Biochemist: The target is a DinB superfamily protein from Armatimonadota: MNLDPFLQAIDHSRTWFFKLVDGLTPEQWDAKPYPNVKSPRETLEHLVISDRVCPVLLQGTEPDYEAYRPEGELSPEQLLDLLRSTHAERMSWLKEFTEGKSPDDTIRTVYSGEQSLASQLIDIATEDWYHIGQVSLVRQGVDPAWDYYAAFYSG

The starting minibinder is: SDAKELLEELREFMKKNPDANFAIVNFIVGPLMLIEELKPYLSPKTIKTQLSGLAPQLEQYKAQTKDPEDKELYELVDKVIKEMMKEALS

Predicted starting complex, target first:
């Protein structure tokens, strides 16, 4: 309740990611114009893992990331549906987890050590911004005429 | 606030320069907009912690700029970080 603005920011950042990947062609989905940068498919698979491990990390446990990979070979449409589901599950869990807490409460994770709950939630939203950048870079690399600003801010 | 006004100036710059360096847009500018949105709920310590993590990355990108449009972007981002830090310390 008292952390609702942080949850809204996380949800808003994910909305931007969905806007970015909406309209990718099948060819763009697997494109790797830069060998060291994830394809959009790989990025989306990573976000599914991130959504699933979030409760484990925030409860102080080291996740087995391999155990949280999407199962089987999924089409782009199936991966998007899965990501919508894991995002909804993560947001529901975060709502329960943050109930009665304050932004200044400390949360320790195996990777970040002790930080405020506010910092941990900001880092979750920032993860999406990082991956928005990766997909934007790939999309621009295979379609130089693609306008990043228009895609996000025109509607 | 002065930081909010600078962020609006930055958004307008990005609108006019859609091929600007996307790494800095997402690694730094996204988090800056997020911090400004959440500022009423953040302690000065939390703001300082987040901004201190971003400032070294900006300095690295500024040192590597070769495109005049990228340099102007980095200067605007630098102004935003400095103003947000100033507001958090005051």
């Amino acid at each position: 309740m008292n952390l609702d603005p942080f949850l809204q920011a996380i949800d808003h950042s994910r909305t931007w990611f969905f806007k970015l990947v909406d309209g990718l062609t099948p060819e763009q989905w697997d494109a790797k114009p830069y060998p060291n940068v994830k394809s959009p498919r790989e990025t989306l698979e990573h976000l599914v893992i991130s959504d699933r491990v979030c409760p484990v990390l925030l409860q102080g446990t080291e996740p087995d990331y391999e155990a949280y990979r999407p199962e089987g070979e999924l089409s782009p449409e199936q991966l998007l549906d899965l990501l919508r589901s894991t995002h909804a599950e993560r947001m529901s869990w975060l709502k329960e987890f943050t109930e009665g807490k304050s932004p200044d409460d400390t949360i320790r994770t195996v990777y970040s050590g002790e930080q405020s709950l506010a910092s941990q939630l900001i880092d979750i939203a920032t993860e999406d911004w990082y991956h928005i950048g990766q997909v934007s870079l790939v999309r621009q690399g295979v379609d130089p005429a693609w306008d990043y600003y228009a895609a996000f801010y025109s509607g | 606030s002065d930081a909010k006004e600078l962020l609006e100036e930055l958004r307008e710059f990005m609108k006019k320069n859609p091929d600007a360096n996307f790494a800095i847009v997402n690694f730094i500018v996204g988090p800056l907009m997020l911090i400004e949105e959440l500022k009423p709920y953040l302690s000065p310590k939390t703001i300082k912690t987040q901004l201190s993590g971003l400032a070294p990355q900006l300095e690295q990108y500024k040192a590597q700029t070769k495109d005049p449009e990228d340099k102007e972007l980095y200067e605007l981002v630098d102004k935003v970080i400095k103003e947000m830090m100033k507001e958090a310390l005051s």

Structural biologist: All structures and outcomes here come from computation, not experiment.

Biochemist: Binder Lys15, in helix 1, rests on target Tyr149. How does K15D affect the thermodynamic favourability of binding?

Structural biologist: It is predicted to be essentially unaffected, so the starting design remains the reference, our best so far. Asp15 still meets Tyr149, suggesting that this contact needs no positive charge.

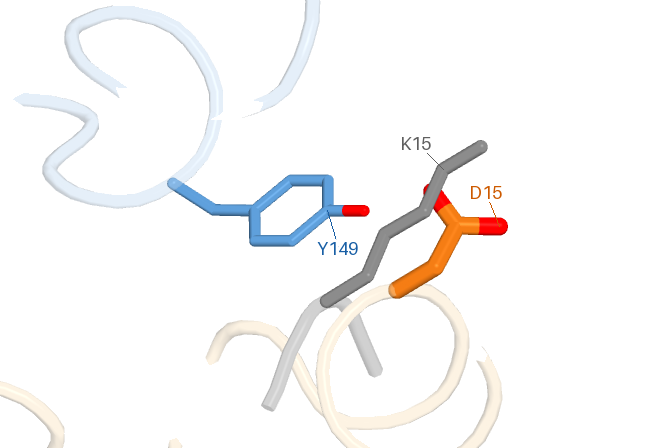
K15D beside target Tyr149, with the old side chain gray, the new one orange and target residues blue. Throughout, dashed lines are the polar contacts of just the one model drawn; only those that persist from model to model count as bonds in the text.

Biochemist: In binder helix 2, Ile24 has no steady contact and Pro31 lies against target Thr126. Would I24E with P31A make the binder better?

Structural biologist: Probably, yes; this becomes the reference. Glu24 makes no steady contact and Ala31 only grazes Thr126, but binder Phe27 now reaches Thr126, and binder Asn26 hydrogen-bonds to target Trp129's backbone. Removing a mid-helix proline may help the helix settle, though either edit could be responsible.

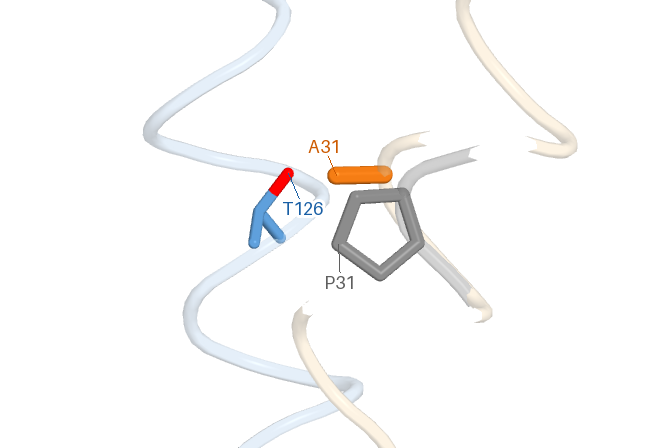
P31A beside target Thr126.

Biochemist: Binder Phe27 covers target Thr126 and Tyr130, while Thr46, in helix 3, hydrogen-bonds to target Ser116 and touches Ser119. Is F27K with T46M an upgrade?

Structural biologist: No, it's a large predicted downgrade. The binder shifts. Lys27 keeps both neighbours and adds a salt bridge to target Glu127, while Met46 moves to target Pro103 and Asp104. The bridge apparently cannot offset losing the aromatic ring, the hydrogen bond, or both.

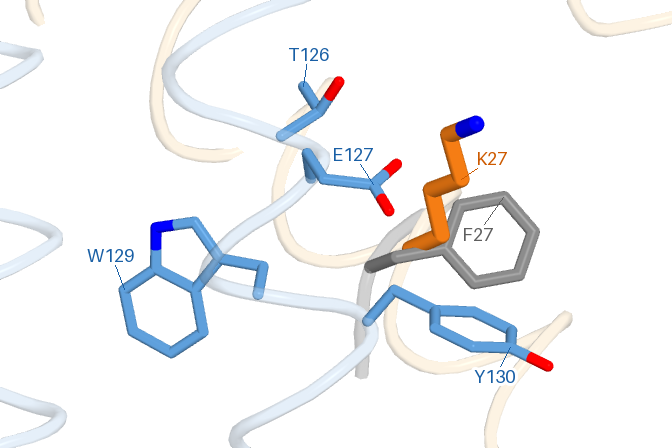
F27K with target Thr126, Glu127, Trp129 and Tyr130.

Biochemist: Binder Leu38, in helix 2, nestles against target Pro5, Phe6 and Ile122. What does L38M do to the favourability of binding?

Structural biologist: It goes down sharply in the prediction. Met38 loses Ile122, and binder Leu34 loses target Ala125. This hydrophobic patch seems to suit leucine's branched shape better than a flexible chain.

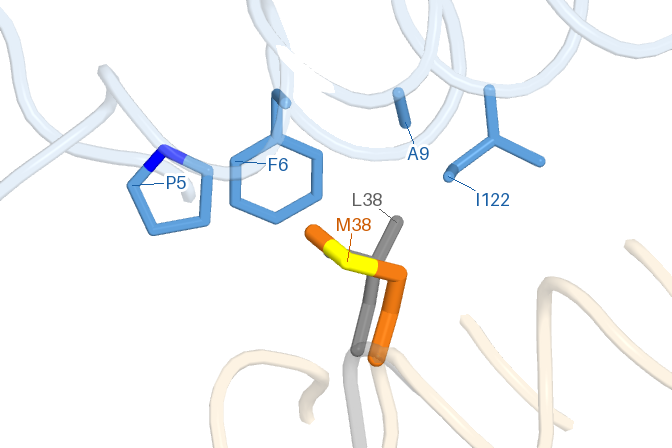
L38M with target Pro5, Phe6, Ala9 and Ile122.

Biochemist: Binder Met14 touches target Tyr149 and Tyr153, and Lys15 touches Tyr149. Would M14R with K15R improve things?

Structural biologist: Probably not; it looks worse. Both arginines keep those contacts, and Arg14 hydrogen-bonds to target Tyr148 and Tyr153, but binder Asn26 loses its bond to Tyr153. The new bonds may not repay the cost of partly burying a charge.

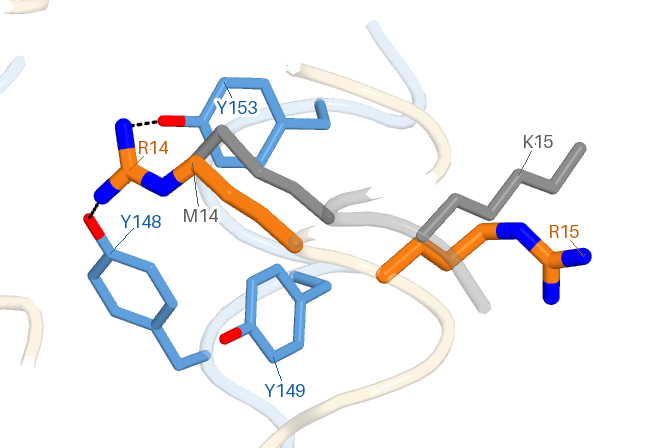
M14R and K15R with target Tyr148, Tyr149 and Tyr153.

Biochemist: Binder Phe22, in a loop, leans on target Tyr148, and Phe27 on Thr126 and Tyr130. Is F22M with F27M an upgrade?

Structural biologist: No, it's a modelled downgrade. Met27 keeps its partners, but Met22 finds no steady one, and binder Asn26 and Met33 lose target Tyr153. Flat rings may fit these tyrosines better, though the edits can't be separated.

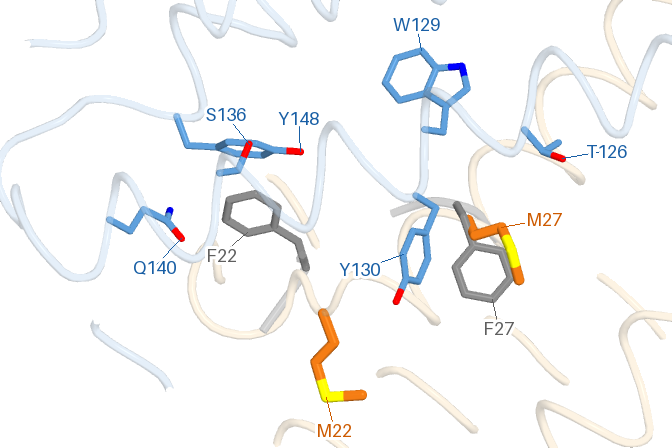
F22M and F27M with target residues including Thr126, Tyr130 and Tyr148.

Biochemist: Binder Ala23 opens helix 2, against target Gly133 and Leu137, while Lys15 meets Tyr149. How does binding respond to K15M with A23N?

Structural biologist: Its computed favourability drops steeply. Met15 switches to target Tyr153, Asn23 keeps only Leu137, and binder Asn26 loses its hydrogen bonds to Tyr148 and Tyr153. Since position 15 tolerates aspartate, I suspect the polar asparagine fits poorly against Gly133.

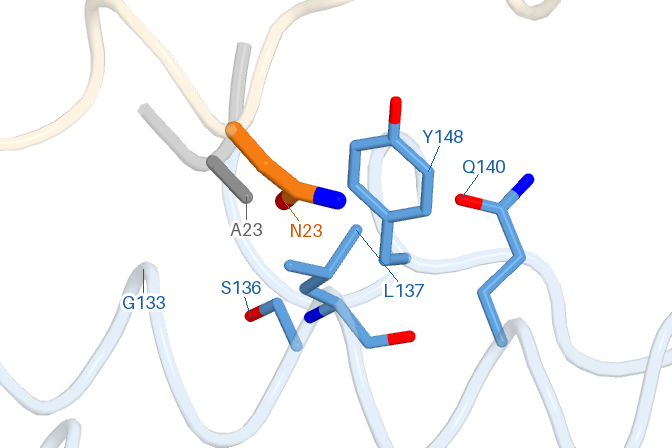
A23N with target residues including Gly133 and Leu137.

Biochemist: Would A23P alone, at that same Gly133 and Leu137 contact, make the binder better?

Structural biologist: Probably, yes, and it becomes the reference. Pro23 sits against target Tyr130, Gly133 and Gln134, and binder Leu34 gains Thr126, although Asn26 gives up its bonds to Trp129 and Tyr153. Proline suits a helix's first turn, and its compact ring plausibly fits the space left by glycine.

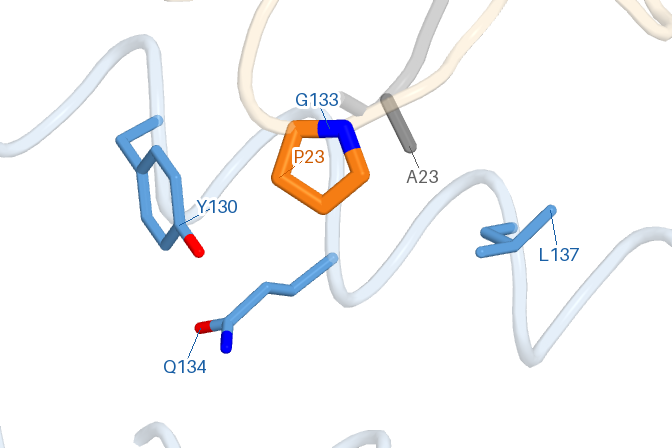
A23P with target Tyr130, Gly133, Gln134 and Leu137, the old binder overlaid on the new pose.

Biochemist: Binder Pro18, in a loop, just brushes target Gln140. Is P18A an upgrade?

Structural biologist: No, it's predicted to be a sideways move, so the reference stays. Ala18 skims target Tyr149, and binder Asn26 regains its bond to Tyr153. This position seems too peripheral to matter much.

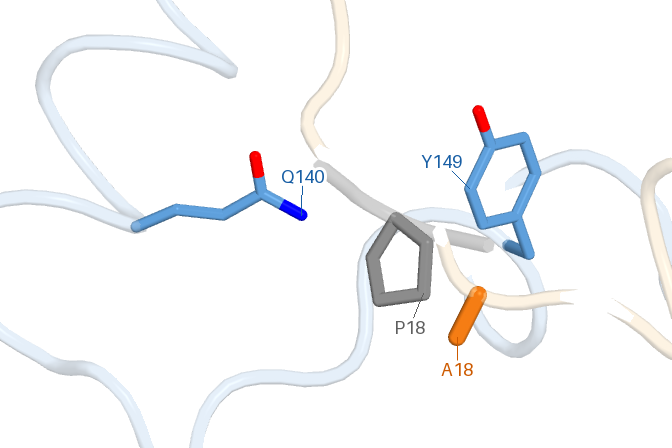
P18A with target Gln140 and Tyr149.

Biochemist: Binder Leu42, in the loop after helix 2, contacts target Phe6 and Ile122. How does L42F affect favourability?

Structural biologist: It is expected to fall a long way. Phe42 adds target Ala118, but binder Thr46 loses its hydrogen bond to Ser116, and binder Gln50 its bond to Ser119's backbone. The bulkier ring probably wedges helix 3 away.

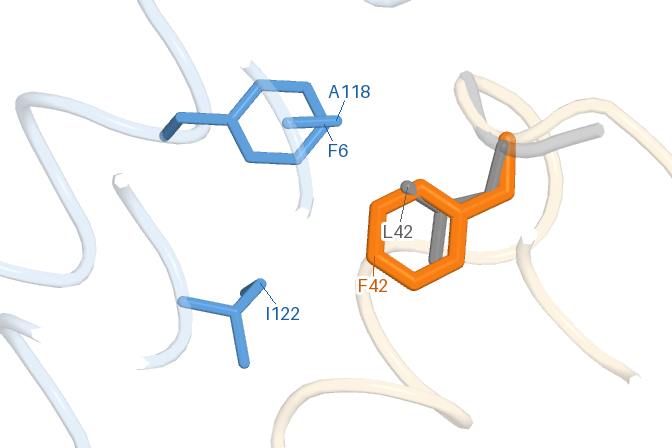
L42F with target Phe6, Ala118 and Ile122.

Biochemist: Would L38A, shortening the binder leucine on target Pro5, Phe6 and Ile122, be an improvement?

Structural biologist: Probably not; it looks far worse. Ala38 reaches only Phe6, and the binder shifts, pulling its Pro23 off Tyr130 and Gly133. Alanine is probably too small to anchor this end.

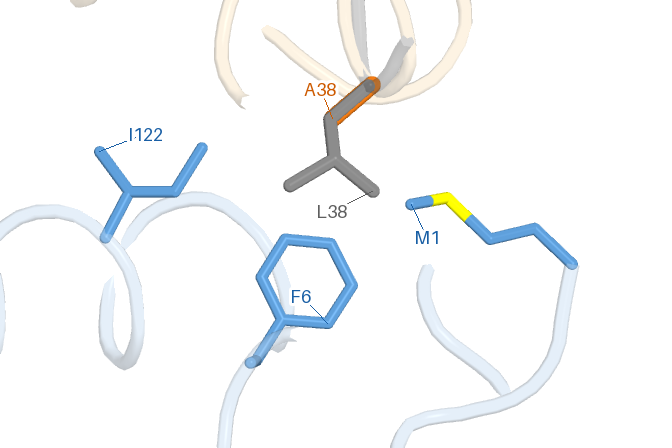
L38A with target Met1, Phe6 and Ile122, the old binder overlaid on the new pose.

Biochemist: Binder Leu34 lies on target Ile122, Ala125 and Thr126, one turn from Leu38 on Pro5, Phe6 and Ile122. Is L34V with L38F an upgrade?

Structural biologist: No, the prediction is a severe downgrade. The binder relocates, putting Val34 on target Tyr130, Gly133 and Gln134, and Phe38 on target Asn36 and Val37. Shrinking one side chain while enlarging the other may spoil the original fit.

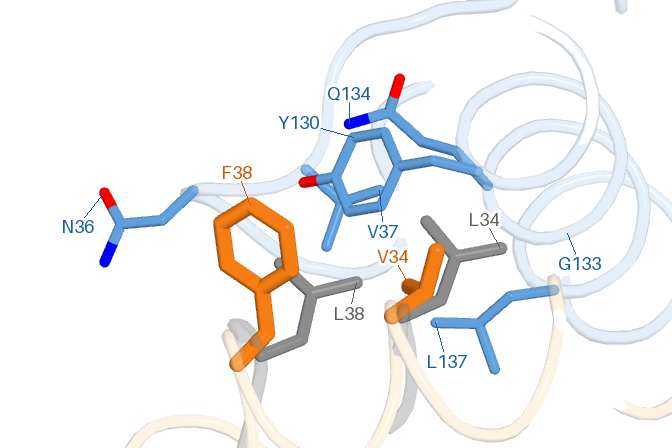
L34V and L38F with target residues including Asn36, Val37 and Tyr130, the old binder overlaid on the new pose.

Biochemist: Binder Pro23 meets target Tyr130, Gly133 and Gln134, and binder Met33 meets Trp129. How do P23K and M33Q affect favourability?

Structural biologist: It goes down greatly in the model. Neither new residue holds a steady contact, and binder Phe27 and Leu34 lose Thr126 and Ala125, respectively. Long polar chains seem poor substitutes for this nonpolar packing.

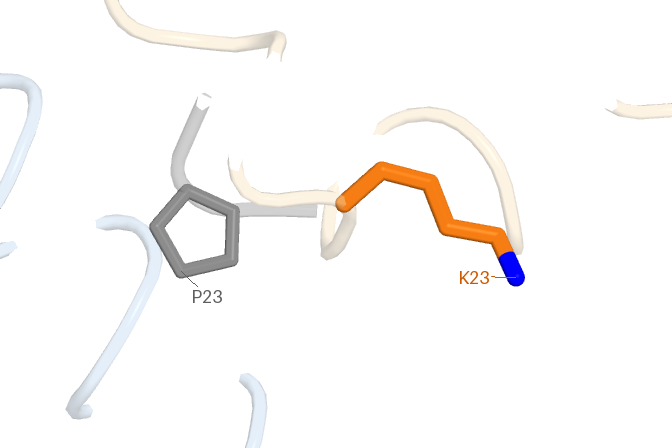
P23K, with the old binder overlaid on the new pose.

Biochemist: Binder Leu34 touches target Ile122, Ala125 and Thr126, while Glu37, also in helix 2, has no steady partner. Would L34I with E37T make the binder better?

Structural biologist: Probably, yes; both carry forward into the reference. Ile34 keeps the same partners and Thr37 has no steady one, so the contacts don't explain the gain or show which edit matters.

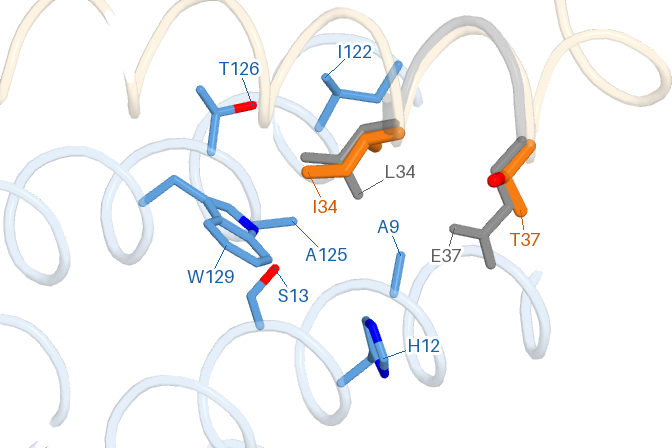
L34I and E37T with target residues including Ile122, Ala125 and Thr126.

Biochemist: Binder Gln50, in helix 3, hydrogen-bonds to target Ser119 and Asp123 and rests on Ile122. Is Q50I an upgrade?

Structural biologist: No, it's a major predicted downgrade. Ile50 merely touches Ser119, and binder Thr46 loses its bond to Ser116. Isoleucine's side chain cannot hydrogen-bond, which likely leaves this polar patch unsatisfied.

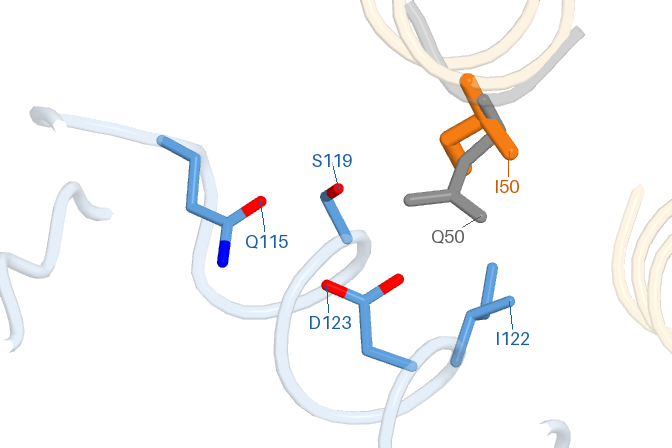
Q50I with target Gln115, Ser119, Ile122 and Asp123.

Biochemist: Binder Phe27 sits on target Thr126 and Tyr130, and Glu59, in helix 3, lacks steady contacts. What do F27Y and E59Q do to favourability?

Structural biologist: It is computed to stay about the same, so neither is kept. Tyr27 holds both contacts and Gln59 gains none. Either aromatic ring seems to serve.

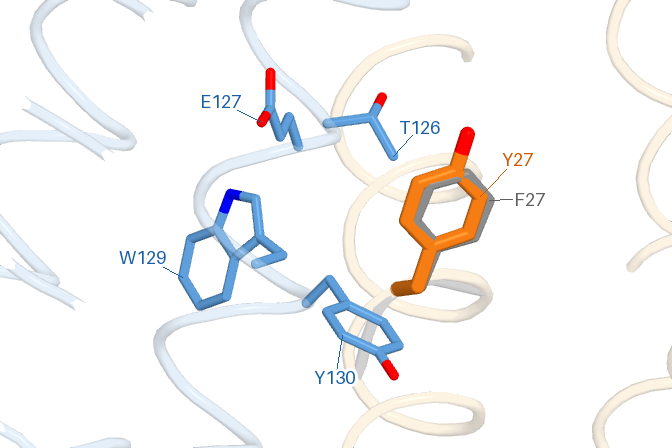
F27Y with target Thr126, Glu127, Trp129 and Tyr130.

Biochemist: Binder Leu38 and Leu42 share target Phe6 and Ile122, with Leu38 also on Pro5. Would L38M with L42Y be better?

Structural biologist: Probably not; it looks much worse. The binder can't be placed reliably, so its contacts are unknown. The result agrees with L38M and L42F each faring badly alone.

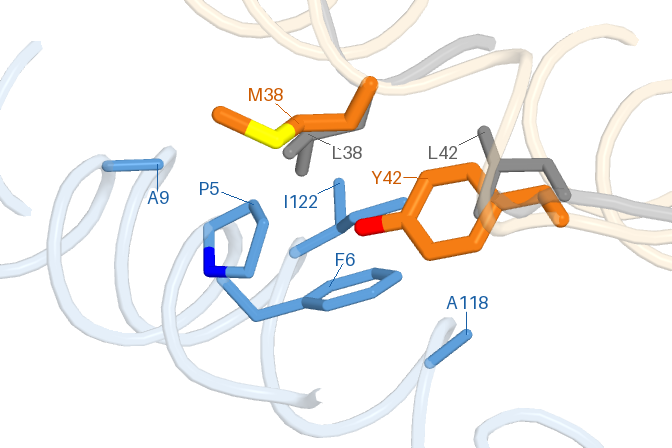
L38M and L42Y, overlaid on the earlier pose, with target residues including Pro5, Phe6 and Ile122.

Biochemist: Which design is best overall?

Structural biologist: The one carrying A23P, I24E, P31A, L34I and E37T. It is predicted to bind far better than the start, with a confidently modelled interface: SDAKELLEELREFMKKNPDANFPEVNFIVGALMIIETLKPYLSPKTIKTQLSGLAPQLEQYKAQTKDPEDKELYELVDKVIKEMMKEALS

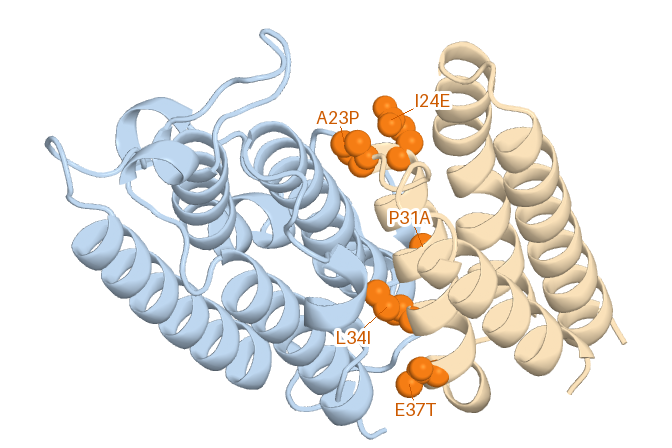
The final complex, with the target pale blue, the binder pale orange and changed side chains as orange spheres.

Biochemist: What does this target want from a binder?

Structural biologist: The predictions favor leucines at binder positions 38 and 42 against target Phe6 and Ile122, and Gln50 bonding to Ser119 and Asp123, with Thr46 bonding to Ser116 nearby. They also favor proline at 23 over target Gly133 and, on evidence from paired edits, an aromatic at 27 against Tyr130, alanine at 31 and isoleucine at 34 beside Thr126. Positions 15 and 18 look more forgiving. They argue against reshaping the two leucines, putting polar side chains at 23, making position 50 hydrophobic, or trading established packing for new charged contacts.